Scientist: The target is a DUF4325 domain-containing protein from Alphaproteobacteria.

Target sequence: MTTSINIARDYTPYPGGRYPEDGKGNGTTFREKFLLPIIREGKTADVVLDGAAGYPSSFLDEAFAGLVRNEGFTPEQVLAAFHFVATQPGFGRFILLVEDFIRKASPEGARTRGH

Starting minibinder: PADDMSDEEWRADVRRNYLETLRRIASGDAEPEALAKAINLAHVMGGSRAEARREVERLLRELRAQ

Modelled complex:
Amino acid sequence: MTTSINIARDYTPYPGGRYPEDGKGNGTTFREKFLLPIIREGKTADVVLDGAAGYPSSFLDEAFAGLVRNEGFTPEQVLAAFHFVATQPGFGRFILLVEDFIRKASPEGARTRGH
Amino acid sequence: PADDMSDEEWRADVRRNYLETLRRIASGDAEPEALAKAINLAHVMGGSRAEARREVERLLRELRAQ
């Protein structure tokens, strides 16, 4: 059984920024509320990207690569847990971007605010 | 690449949506998170988030002063 996370429906259609001070749609809050409960329990989820206005790179990096950097999961664990879905024209670019961020992240690369 | 929309076509669509969103905010006809949407669209088009936020805030001040 696979959980479905629809970022636009379940969180916000306007994701942006890394940290709570950047706004309600920030990547840290998304990671903590939606991603950590899945991956910590060894579950998987489809992550539906359709419906949002767009995905700034800082949001994608903080939410997903932050699992590697800040939470110590491997890129392989993150990619196994989350399967990205995009059917809107132009949205495939966000799948490529987020997967690249995950693969390039390092657990020892955790950073303080201001990144 | 996984889809058929060129980068230029996609950027033009994002810009159209951005300007429309600004107009709705300025006219008082915007949804509750319209500012977040405008900043999202501006940032997705490029530049830093800080630049995007400043540009949105500047444009809204100008539109509201009309």

The complexes are modeled, and all binding outcomes are predicted from them rather than measured.

The first round makes N40W, in the binder's second helix. How does it fare?

Colleague: It is strongly disfavored by the calculation. N40 rests against target Y14 and hydrogen-bonds to the backbone of target P15 and G54. Tryptophan yields no reliable complex, probably because its bulky ring cannot reproduce those bonds.

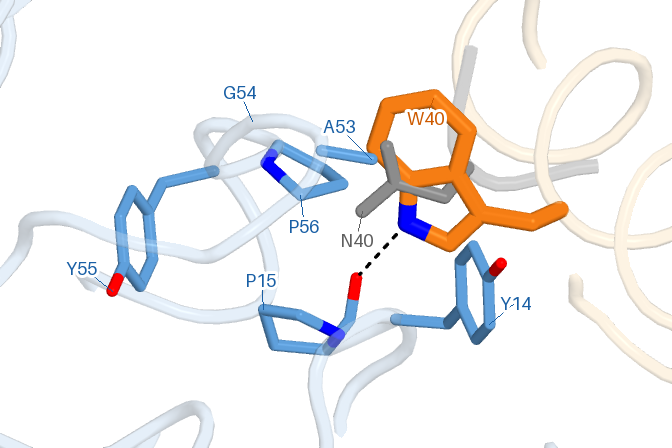
N40W with target Y14, P15 and G54, showing the old side chain in gray, the new in orange and target residues in blue. Here and below, any dashes link polar atoms that lie close in one sampled model; the text follows the consensus of the predictions, so the two can differ.

Scientist: What about E31P with E33L, in a binder loop?

Colleague: The calculation has no clear preference, so the starting design remains the incumbent. Proline gives up E31's hydrogen bond to target Y14, while L33 still touches that ring. The bond appears dispensable.

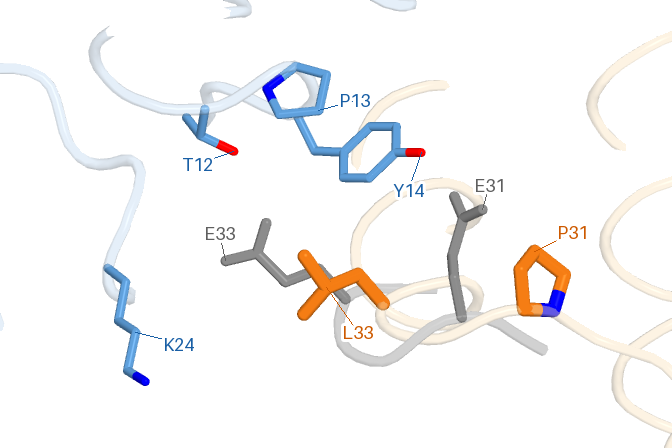
E31P and E33L near target P13, Y14 and K24.

Scientist: And W10F in the first helix, with A50R in the third?

Colleague: This pair is favored and becomes the incumbent. F10 keeps tryptophan's contacts with target G90, R93 and F94 and adds F91, so the smaller ring may fit better. Position 50 has no consistent target contact before or after, but neither substitution is tested alone, so the credit cannot be assigned.

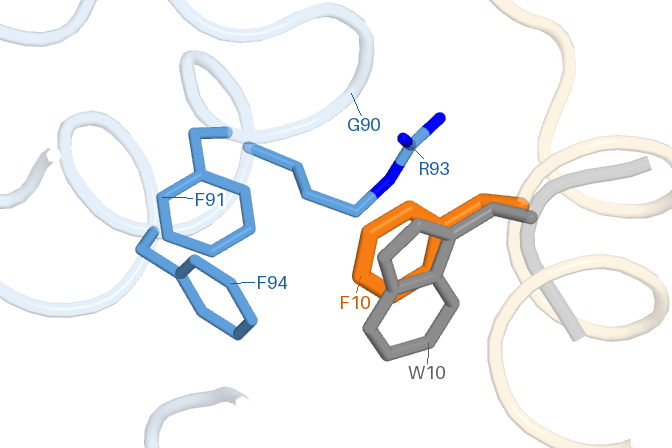
W10F beside target G90, F91, R93 and F94.

Scientist: How does M5E do, in the binder's opening loop?

Colleague: The calculation heavily disfavors it. M5 lies against target P89 and G90, and its backbone hydrogen-bonds to target R93. With glutamate, the binder cannot be placed reliably. A charged group is probably a poor partner for the nonpolar proline ring.

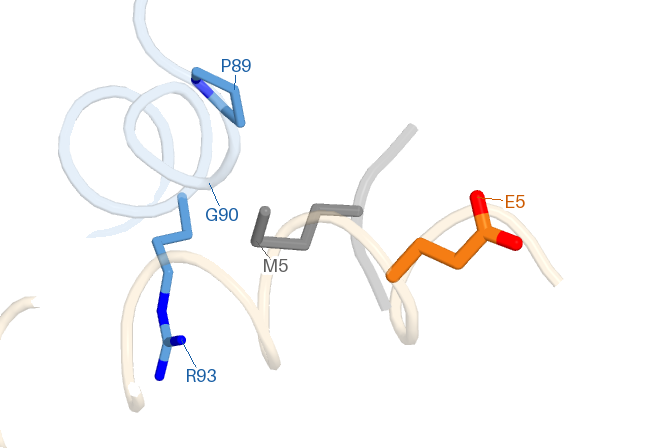
M5E with target P89, G90 and R93.

Scientist: Suppose P1H, at the N-terminus, comes with V44H in the second helix?

Colleague: That is strongly disfavored, and the binding geometry becomes uncertain. P1 has no lasting target contact, whereas V44 sits against target G54, Y55 and P56. A larger, polar ring at 44 is the likelier cause, though this round doesn't isolate it.

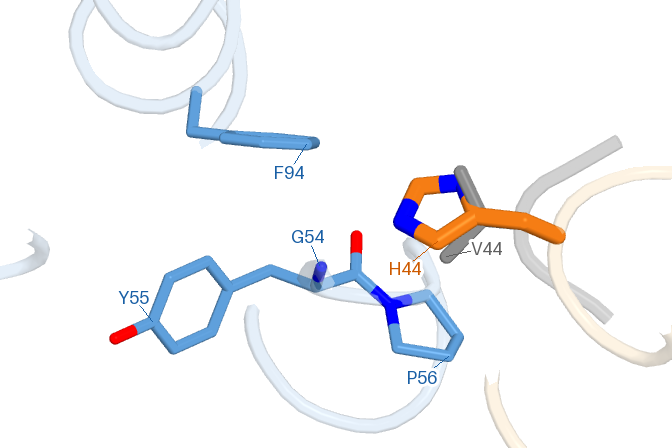
V44H with target G54, Y55, P56 and F94.

Scientist: What happens with R49M, in the third helix?

Colleague: It is strongly favored and carried forward. Arginine touches target D22 and hydrogen-bonds to its backbone. Methionine loses that bond but spreads across target G16, G17 and D22, suggesting that a flexible nonpolar chain suits the exposed glycine surface. Binder H43 also gains contact with target G16 and a hydrogen bond to S58, while binder R53 now bonds to the target's D22 backbone.

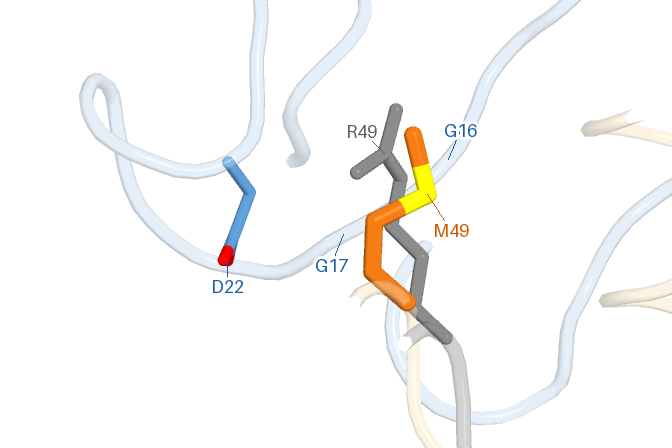
R49M beside target G16, G17 and D22.

Scientist: And A36W, in the second helix?

Colleague: The calculation disfavors it by a wide margin. Both residues touch target Y14, and binder D3 even gains contact with target G90, so the contacts don't explain the result. Tryptophan may simply be too large here.

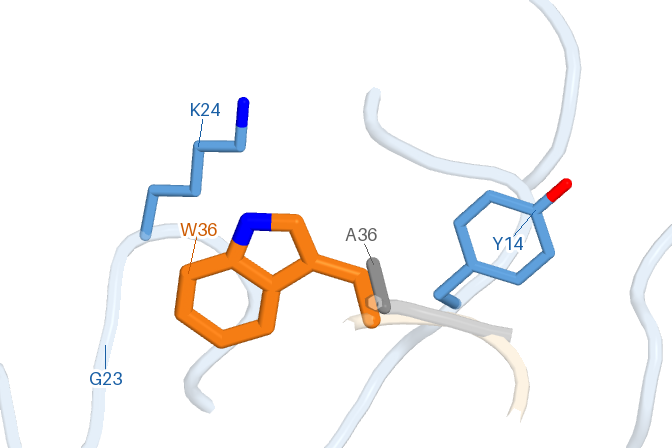
A36W near target Y14, G23 and K24.

Scientist: What if F10Y and M49Y put tyrosines in the first and third helices?

Colleague: They are disfavored. Y10 touches target F91, R93 and F94 but loses G90. Y49 keeps methionine's contacts and hydrogen-bonds to the target's D22 backbone, while binder R53 loses its bond there. Either substitution could be responsible.

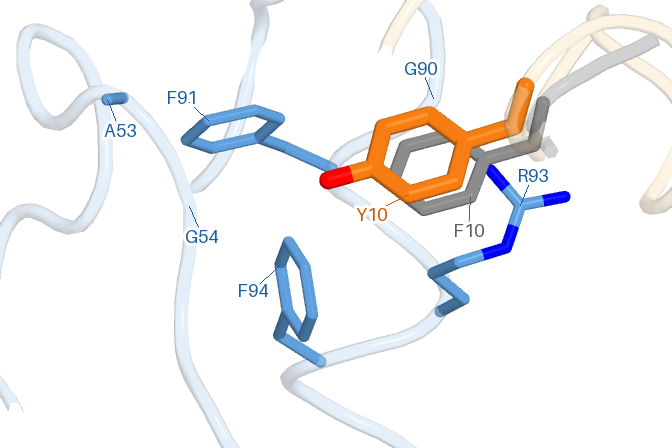
F10Y with target G90, F91, R93 and F94.

Scientist: How about N40S with V44L, both in the second helix?

Colleague: The pair is neither favored nor disfavored, and the incumbent stays. Serine retains the contact with target Y14 and the bond to P15, but not the bond to G54. Leucine keeps target G54 and P56 and trades Y55 for F94. Binder H43 adds a bond to the target's G17 backbone, so gains may offset losses.

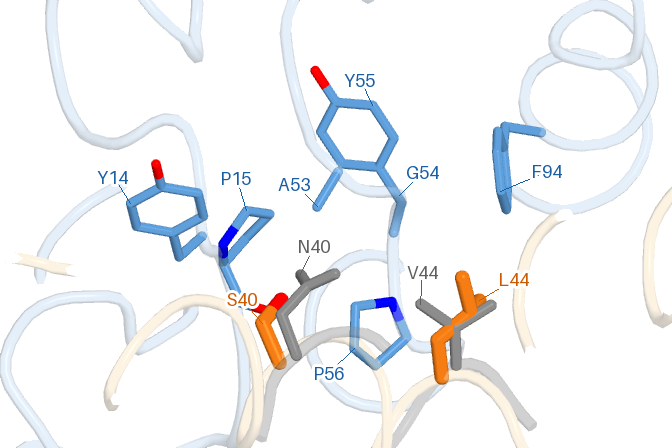
N40S and V44L with target Y14, P15, G54, P56 and F94.

Scientist: What does K37L do in that helix?

Colleague: The calculation is indifferent, so K37 stays. Leucine leans on target Y14 as lysine does, suggesting the charge is unnecessary. Elsewhere, binder D3 gains bonds to the backbone of target G90 and G92, and binder L41 loses touch with target A53.

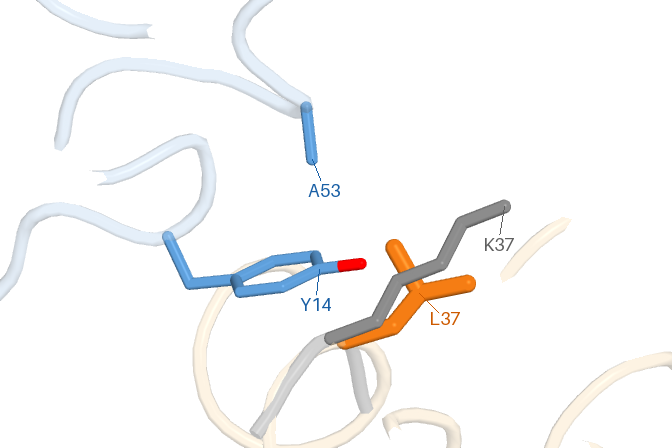
K37L near target Y14 and A53.

Scientist: And D7G in the first helix, with L41R in the second?

Colleague: That combination is sharply disfavored. Glycine removes D7's salt bridge to target R93, hardly reaches that residue, and may loosen the helix. R41 keeps leucine's contact with target A53 and bonds to its backbone, and binder N40 now touches that alanine too. The lost bridge is a plausible cause, but arginine could also contribute.

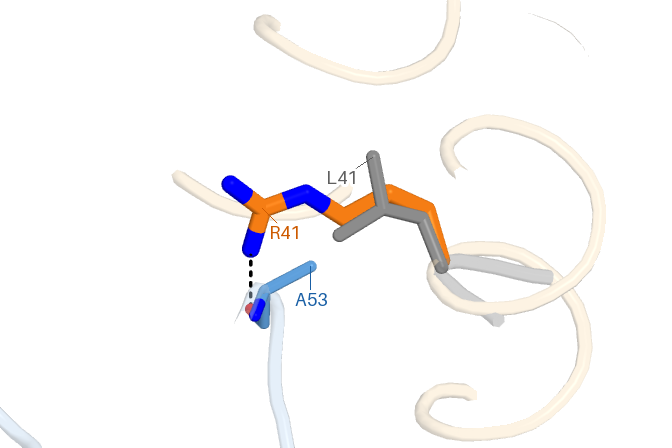
L41R beside target A53.

Scientist: What comes of E33Y, in the loop before the second helix?

Colleague: It comes out about level and is not kept. Tyrosine meets target Y14 just as glutamate does, with no apparent benefit from a second ring.

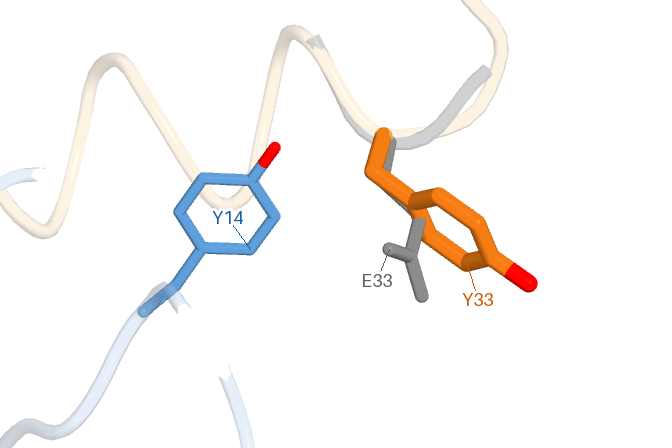
E33Y beside target Y14.

Scientist: How do A2Y and M5S fare in the opening loop?

Colleague: Together they are strongly disfavored. Y2 makes a new contact with target L96, but S5 loses methionine's hold on target P89, G90 and R93. Alongside M5E, this suggests that the long nonpolar side chain anchors the loop.

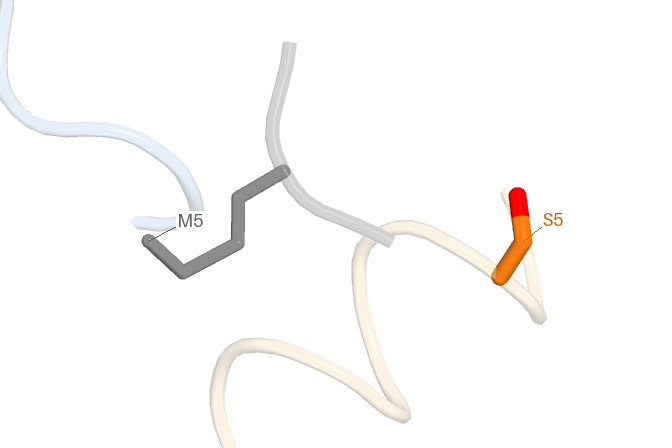
M5S, with the old binder superimposed on the new pose.

Scientist: And H43Q, in the second helix?

Colleague: The calculation favors it, giving a new incumbent. Glutamine keeps histidine's contacts with target G16 and P56, but hydrogen-bonds to the target's G17 backbone instead of S58. Its flexible amide may suit that backbone better. Binder D3 also gains a bond to the backbone of target G90.

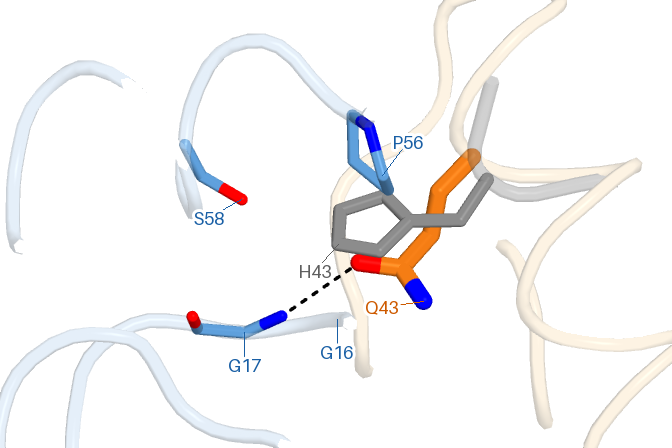
H43Q with target G16, G17, P56 and S58.

Scientist: What about Q43K at the same position?

Colleague: It is heavily disfavored. Lysine retains only target P56, losing G16 and the G17 bond. Binder M49 also loses target G17 and D22, and binder R53 loses its bond to the latter. A charged tip seems to unsettle the whole patch.

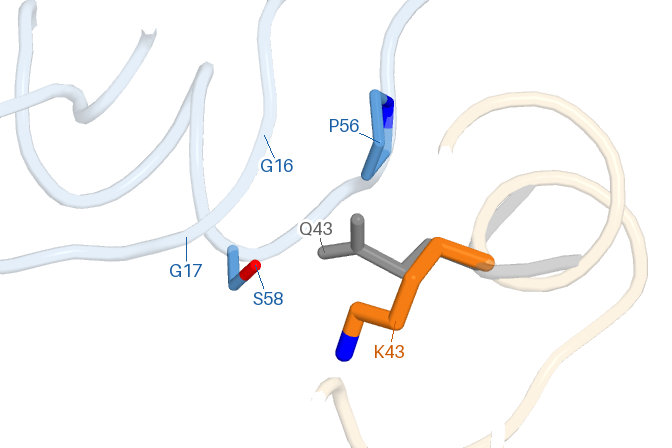
Q43K with target G16, G17, P56 and S58.

Scientist: How does D3A do, back in the opening loop?

Colleague: The calculation sees little difference, so D3 stays. Alanine drops the hydrogen bonds to the backbone of target G90, F91 and G92, but binder D4 picks up the one to G90, perhaps compensating.

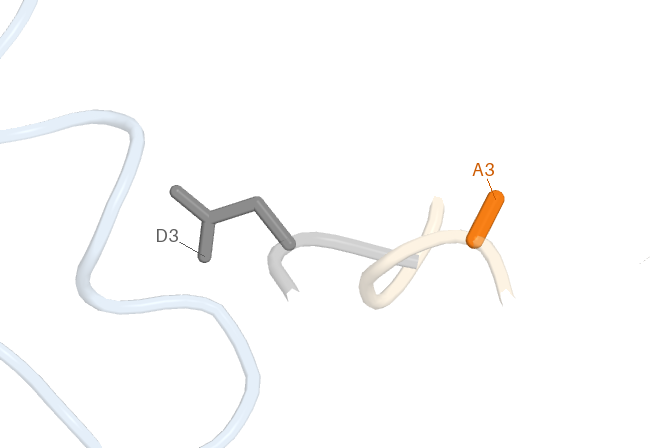
D3A, with the old binder overlaid on the new pose.

Scientist: And N40L, in the second helix?

Colleague: It is strongly disfavored by the calculation. Leucine touches target Y14, P15, A53, G54 and P56 but cannot make asparagine's hydrogen bonds, and binder V44 loses target Y55. Broader packing apparently cannot make up for covering polar backbone groups without giving them a partner.

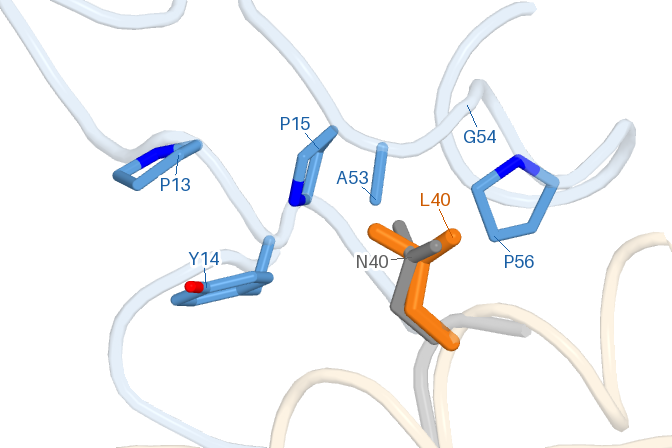
N40L with target Y14, P15, A53, G54 and P56.

Scientist: Which design ranks highest overall?

Colleague: The one carrying W10F, H43Q, R49M and A50R. It is strongly favored over the start, and its interface is predicted with confidence.

Its sequence: PADDMSDEEFRADVRRNYLETLRRIASGDAEPEALAKAINLAQVMGGSMREARREVERLLRELRAQ

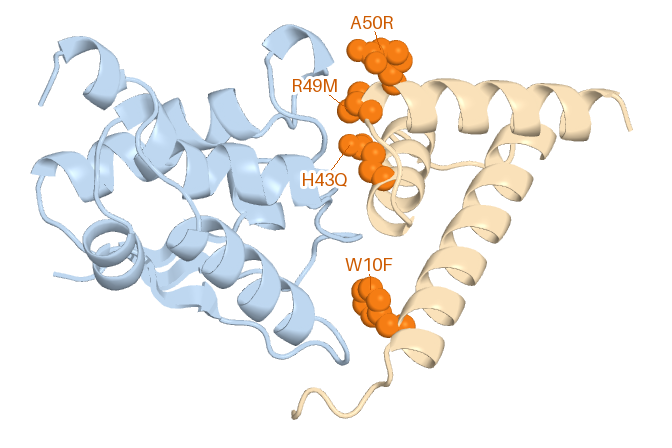
The final complex, with the target in pale blue, the binder in pale orange and side chains that differ from the start as orange spheres.

Scientist: So what does this target want from a binder?

Colleague: The predictions favor a close fit to its exposed loop backbone, with neutral polar groups supplying hydrogen bonds. Binder N40 serves target P15 and G54, and binder Q43 serves target G17. Serine at 40 is tolerated, at least alongside leucine at 44.

Around these, they favor nonpolar binder side chains: M5 against target P89 and G90, F10 against target F91 through F94's helix, V44 against target G54 to P56, and M49 over target G16 and G17. They also support keeping binder A36 small and retaining D7 and L41, though those two are only changed together. Binder positions 3, 31, 33 and 37 tolerate the substitutions tried.

The predictions argue against tryptophan at binder positions 36 or 40, leucine at 40, lysine at 43 and polar replacements for M5. From paired substitutions, they also caution against histidine at 44 and tyrosines at 10 and 49.